# Editing a nanobody against a thioredoxin domain-containing protein

The starting design was a 121-residue nanobody (VHH) that could not be placed reliably on its target, a thioredoxin domain-containing protein from Bacilli. All structures and changes in binding described here were predicted by computation, and none was checked by measurement.

Target sequence: MEPFKELPNMNEIEAFVLNHKLAFLFISKPNCSVCHSLLPQIKTVMKQYPQIKTGQVNTDHVPEIAGRYNIFTVPVLILFYQGKEYLREARFVPIAPFNEKIKRIVDGVNN

Starting design: QVQLQESGGGLVQAGGSLRLSCAASGTDFSDADLGWYRQAPGKEREFVAAIDYRGSTNYADSVKGRFTISRDNAKNTVYLQMNSLKPEDTAVYYCAVELYSRLLDTWVSYWGQGTQVTVSS

Predicted complex (target, then binder):
Amino acid sequence: MEPFKELPNMNEIEAFVLNHKLAFLFISKPNCSVCHSLLPQIKTVMKQYPQIKTGQVNTDHVPEIAGRYNIFTVPVLILFYQGKEYLREARFVPIAPFNEKIKRIVDGVNN
Amino acid sequence: QVQLQESGGGLVQAGGSLRLSCAASGTDFSDADLGWYRQAPGKEREFVAAIDYRGSTNYADSVKGRFTISRDNAKNTVYLQMNSLKPEDTAVYYCAVELYSRLLDTWVSYWGQGTQVTVSS
């Protein structure tokens, strides 16, 4: 699966979350300047963690996601472990603290 | 401890109006994103409306033009004005708040207990 592949509907999103031990979603929409500037930086961080499968969701294409995963605004970043939310980031995401949170979760899972 | 209390629900005839309120304690709303969700019997909870910390709003297509979300940060309160109500709007309406938790180092959603809205034909 290509990193940050767009997931086009709720069925694929739910399958993605359930079928990977560590699954990461970047949730955005096209008219979101914060999302555009953030995504490249998140991609760089997530390259360090190939065990985390990554996907992205366009809320204009999948409006149902707001009810399913409690999305109030974009961007929202969610890390799932075995189908359960372990980390959620919203709005402006400072990269160094984000990386530290991801590293803690990955280190804990490997033990 | 964040607590949310909805009010303003009830029984109303089709075409009528209701105004829901949700008051928060234990937090300051000024940095929060706020929303309303609803759940009808036998259905999944669905998004209704959201208003972010800057006042930008978003609505489900099914309520656009009929419902208006607003916030009063001084009163720690979010409102949902519901006009031109239809039987399909019958549901339990939940107020929701998303805040950063310093304890958990993550964004967390807080939910009210819900208020019943029933629209009779």

Residues are numbered sequentially along each chain, not by an antibody scheme. Every edit is on the binder, whose three variable loops are CDR1, CDR2 and CDR3. Each design was made from the running best, initially the starting design, and compared with it.

## S109G

This edit removed the small hydroxyl side chain of S109 in CDR3, whose partners were unknown in the unsettled starting complex. It probably left the binder holding the target less tightly, according to the prediction, and was dropped. The placement stayed uncertain, so no contact explains the loss, though glycine may have loosened the loop.

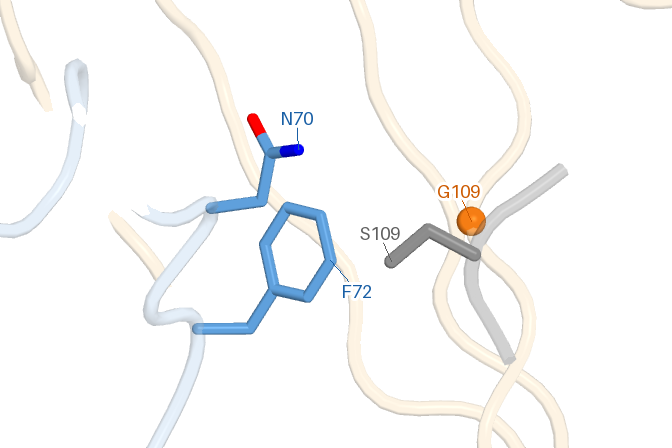
S109G is shown with target N70 and F72; in the close-ups, the old side chain is gray, the new one orange and target residues blue. Here and below, any dashes link polar atoms that lie close in one sampled model; the text goes by what most predictions agree on, which may be fewer bonds.

## D105L and S109N

In CDR3, acidic D105 became hydrophobic leucine and S109 became the larger asparagine. Neither old residue had assignable contacts. The computed effect was reduced engagement relative to the running best, and both edits were discarded. No dependable binding position emerged, and the two contributions cannot be separated.

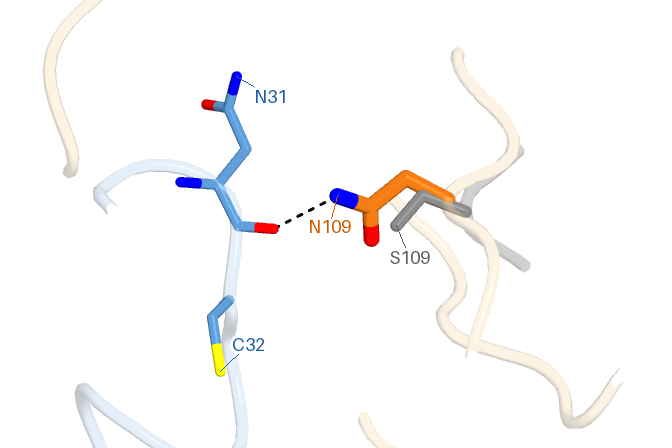
S109N is shown with target N31 and C32, the old binder superimposed on the new pose.

## V97R and W107L

Two more CDR3 residues with unknown partners changed: V97 to a long, positive arginine, and W107 to the smaller, nonaromatic leucine. Carrying these edits, the modelled complex appeared less stable than the running best, which stayed in place. The geometry remained unresolved. Either the added charge or the lost ring surface could have been responsible.

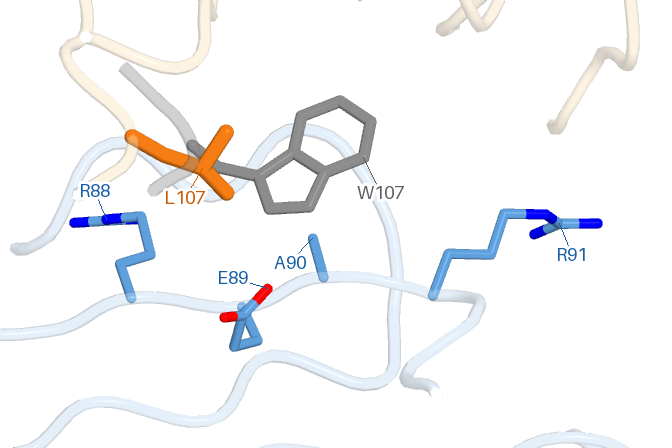
W107L is shown with target R88, E89, A90 and R91.

## Y53D

In CDR2, aromatic Y53, also without established contacts, became a short, negative aspartate. The predicted affinity trailed that of the running best, so tyrosine stayed. The binder still had no clear position, which makes lost packing surface only a guess at the cause.

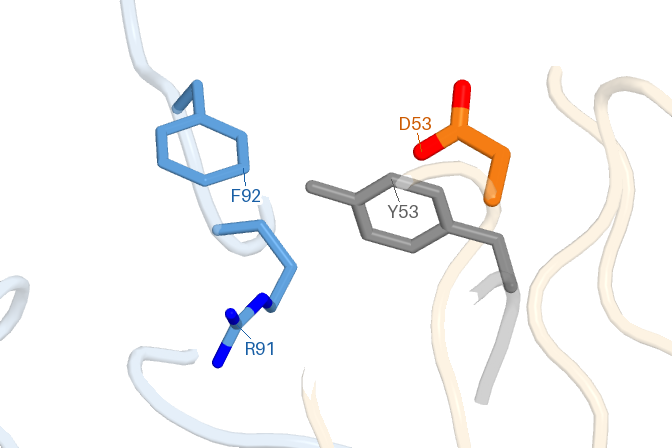
Y53D is shown with target R91 and F92.

## G35D

This edit put a charged side chain on G35 in CDR1, whose position against the target was undetermined. The binder was predicted to hold less tightly, and the edit was dropped. There were again no trustworthy contacts to read, but a glycine site may have little room for added atoms.

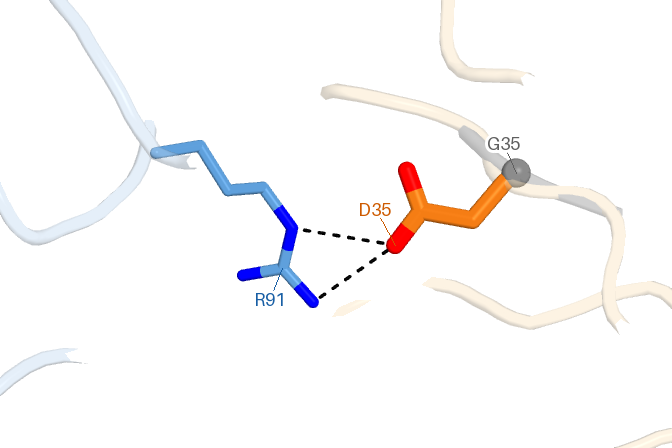
G35D is shown with target R91, the old binder superimposed on the new pose.

## D31T and T106Q

D31 in CDR1 lost its charge to threonine, while T106 in CDR3 became the longer glutamine. Neither had known partners. The modelled effect was weaker engagement, leaving the starting design as the running best. With the complex still poorly defined, contacts offer no explanation.

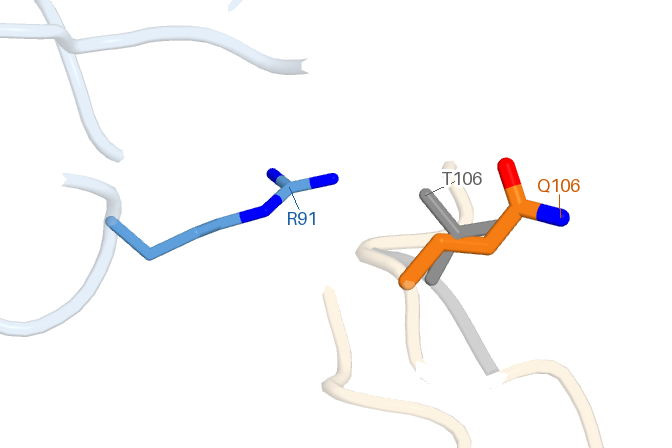
T106Q is shown with target R91, the old binder superimposed on the new pose.

## D105E

This edit kept the negative charge of D105 in CDR3 and lengthened its side chain by one methylene group. The aspartate had no assignable partner. With glutamate, the computed complex appeared more stable, and this design became the running best.

The binder now had a well-defined position. Its E105 formed a salt bridge with target R104 and a backbone hydrogen bond to target K101, both helix residues. Because the charge was unchanged, reach is the likely explanation: the longer side chain may have brought the carboxylate within pairing distance of the arginine.

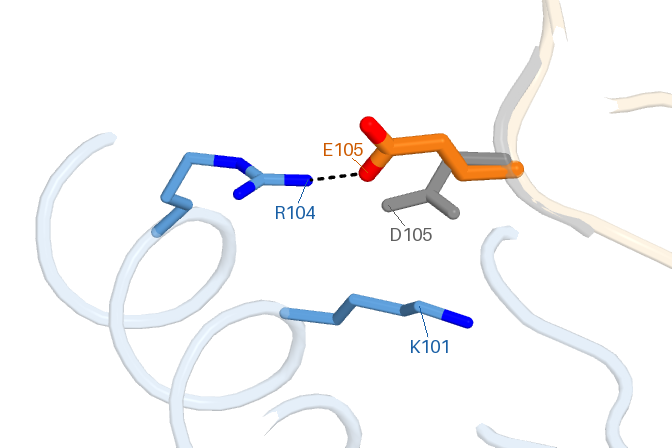
D105E is shown with target K101 and R104.

## E105P and T106S

Binder E105, which engaged target K101 and R104, became proline. Its neighbor T106, which hydrogen-bonded to the backbone of target R88 in a strand, became serine. Predicted affinity fell far below that of the running best, and neither edit was kept.

The defined placement disappeared. Proline cannot form a salt bridge, lacks a backbone amide hydrogen and restricts loop shape, making it a plausible cause. Serine retains a hydroxyl but loses a methyl group, and it may also have contributed.

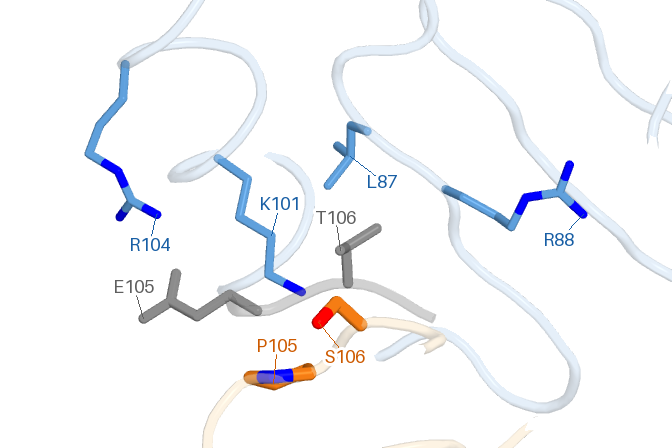
E105P and T106S are shown with target L87, R88, K101 and R104, the variant superimposed on the earlier design's pose.

## D52T

D52 in CDR2 rested against T73 in a target loop and was replaced by neutral, branched threonine. The prediction was that the binder held far less tightly, so aspartate stayed.

The variant could not be positioned reliably. One packing contact hardly explains so large a loss. Perhaps aspartate helped shape CDR2, or threonine's branch fitted poorly.

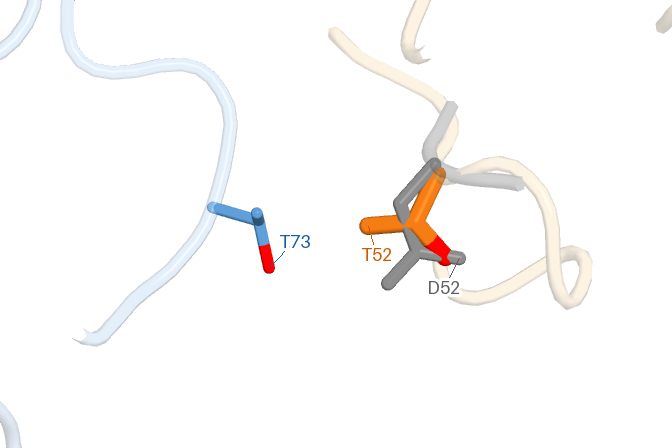
D52T is shown with target T73, the variant superimposed on the earlier design's pose.

## G35L and T106V

Binder G35, which only grazed target F72, became leucine. Binder T106, hydrogen-bonded to the backbone of target R88, became valine. Computed engagement was greatly reduced relative to the running best, and the pair was discarded.

No reliable arrangement remained. Valine resembles threonine in shape but has no hydroxyl for hydrogen bonding, while leucine may have crowded target F72. Either could account for the result.

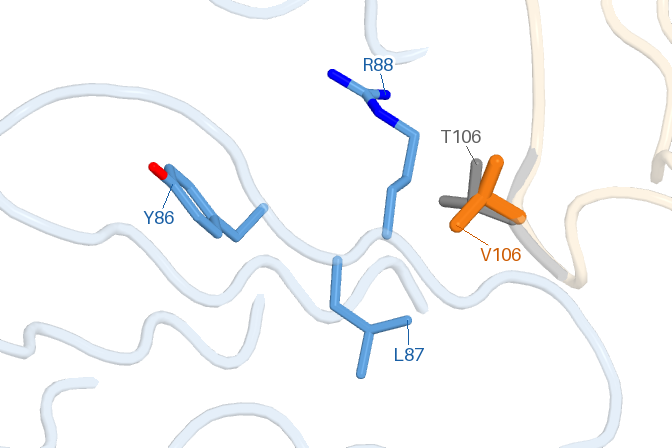
T106V is shown with target Y86, L87 and R88, the variant superimposed on the earlier design's pose.

## E98Q and S101D

In CDR3, E98 lay against target F72 and formed a salt bridge with target R88; it became neutral glutamine. Binder S101, with no consistent target partner, became aspartate. Carrying both edits, the modelled complex appeared far more stable, and the design became the running best.

Binder Q98 stayed against target F72 and, in place of the salt bridge, hydrogen-bonded to the backbone of target N70. Binder D101 found no lasting contact, and binder D33 lost its packing against target F72. Glutamine's amide can donate a hydrogen bond, which a carboxylate cannot, and this may have suited the target loop. An indirect contribution from S101D remains possible. Evidently a design can give up a salt bridge and still improve.

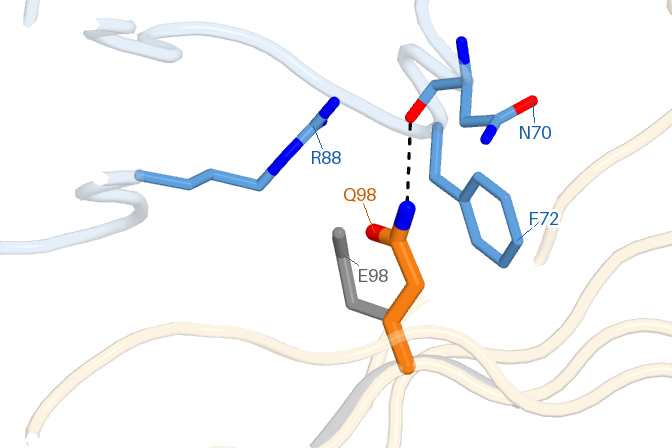
E98Q is shown with target N70, F72 and R88.

## Y53V and S109V

Binder Y53 lay against target R91, while binder S109 just brushed target N70. Both became valine. The expected affinity exceeded that of the running best, and both edits were carried forward.

Binder V53 kept the contact with target R91, and V109 packed against target N70 and F72. Nearby, binder D33 regained its packing against target F72. Framework Y37 gained contact with target N70 and moved its hydrogen bond from the backbone of target A66 to that of I71. Binder Q98 lost its bond to target N70, so that bond was apparently dispensable.

Valine at 109 plausibly covered the target loop better than serine did. The earlier losses with glycine and asparagine fit this reading, although S109V was not tried alone.

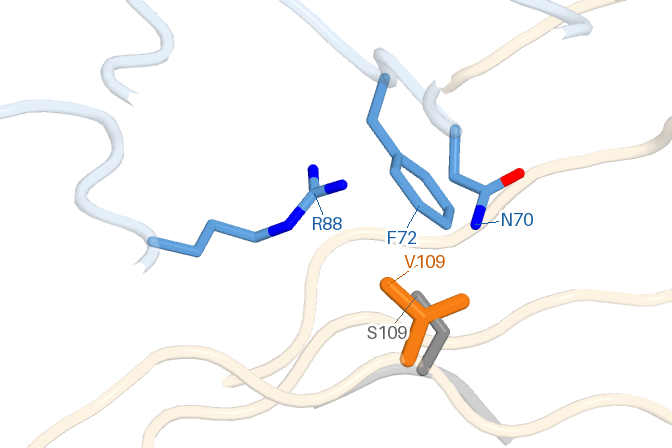
S109V is shown with target N70, F72 and R88.

## G35F and V97A

Binder G35 and V97 each made only glancing contact with target F72. The first grew to phenylalanine and the second shrank to alanine. In the prediction, this left the binder holding far less tightly, and the running best stood.

The binder lost its settled position. Aspartate, leucine and phenylalanine at 35 had now all appeared in poorer designs, suggesting little space there. Trimming V97 could also have removed support from CDR3.

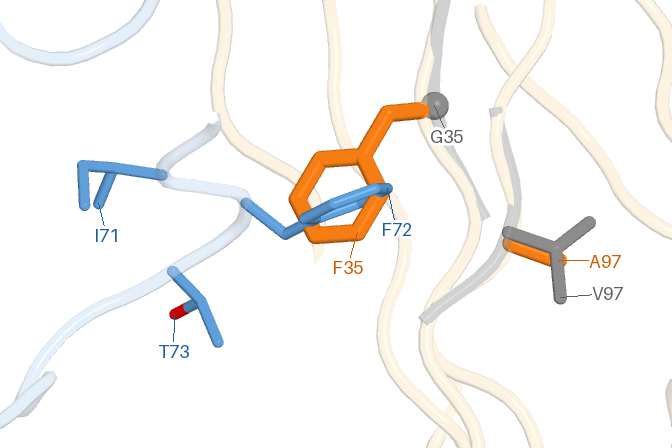
G35F and V97A are shown with target I71, F72 and T73, the variant superimposed on the earlier design's pose.

## D33E and A50E

D33 in CDR1 packed against target F72 and formed a salt bridge with target R91, while A50 in CDR2 touched the same phenylalanine. Both became glutamate. The predicted effect was a large drop in engagement, and neither edit was retained.

The complex no longer had a dependable geometry. E50 may have forced bulk and charge against a hydrophobic ring, and E33 may have been too long for an existing salt bridge. The lengthening that helped at 105 need not help elsewhere.

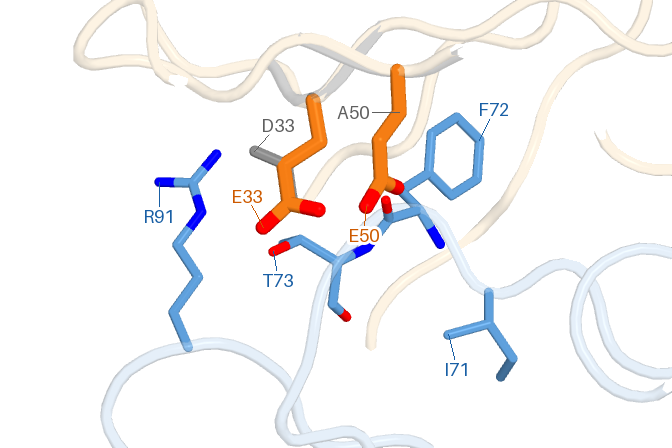
D33E and A50E are shown with target I71, F72, T73 and R91, the variant superimposed on the earlier design's pose.

## Q98Y and Y100R

In the running best, Q98 in CDR3 lay against target F72 and hydrogen-bonded to target R88, while binder Y100 hydrogen-bonded to target K101. They became tyrosine and arginine, respectively. With this pair, the computed complex appeared far less stable, and the edits were dropped.

No new contacts could be assigned with confidence. Tyrosine may have been too bulky at 98, and arginine at 100 may have been repelled by the positive target K101.

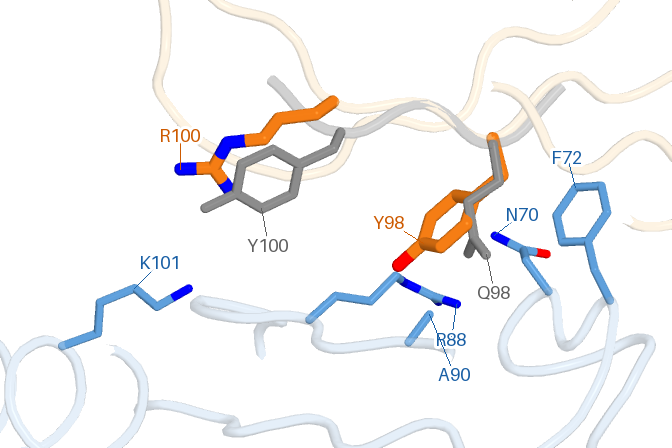
Q98Y and Y100R are shown with target N70, F72, R88, A90 and K101, the variant superimposed on the earlier design's pose.

## V53H

V53 in CDR2, which rested against target R91, became histidine. The predicted affinity surpassed that of the running best, and the edit was kept.

Binder H53 preserved the packing and added a hydrogen bond to target R91. A neutral histidine can lie against arginine and accept a hydrogen bond, which probably explains its advantage over valine. Aspartate had fared worse than tyrosine here in the starting design, so polarity alone may not suffice.

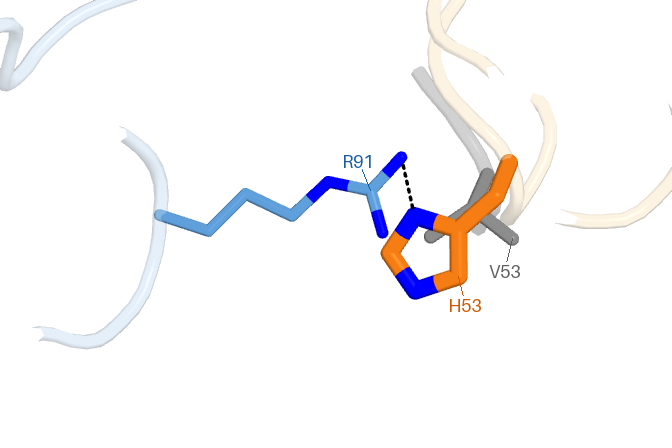
V53H is shown with target R91.

## The resulting design

The best design overall carried Y53H, E98Q, S101D, D105E and S109V. It was predicted to bind far better than the start, through a well-defined interface.

Final sequence: QVQLQESGGGLVQAGGSLRLSCAASGTDFSDADLGWYRQAPGKEREFVAAIDHRGSTNYADSVKGRFTISRDNAKNTVYLQMNSLKPEDTAVYYCAVQLYDRLLETWVVYWGQGTQVTVSS

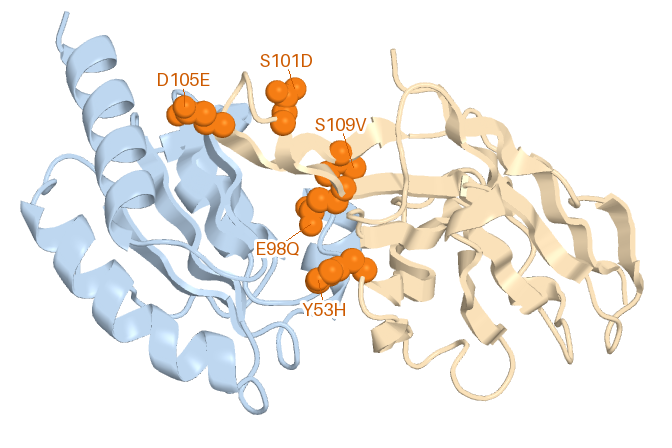
The whole final complex is shown with the target pale blue, the binder pale orange and the side chains that differ from the start as orange spheres.

## What this target wants from a binder

The predictions favored close packing around target F72, supplied by binder D33, Y37, A50, A96, Q98 and V109, with N58 hydrogen-bonding to its backbone. The preferred designs had a neutral amide at 98 and a compact hydrophobic residue at 109, though each arrived with another edit. Framework aromatics extended the patch, with binder F47 against target A66 and binder Y37 and W111 against target N70.

Along the target strand, binder T106 and W107 hydrogen-bonded to the backbone of R88, and the tryptophan covered target R88 through R91. This suggests keeping a hydroxyl at 106 and a large aromatic at 107.

For the target's basic residues, the predictions favored acids of suitable length and hydrogen-bonding partners: binder E105 for target K101 and R104, and binder D33, H53 and the D31 backbone for target R91.

They disfavored threonine at 52 and aspartate at 35 or 53. Paired edits also argued, less specifically, against bulk at 35 or 98, glutamate at 33 or 50, arginine at 100, proline or leucine at 105, and replacing V97, T106 or W107.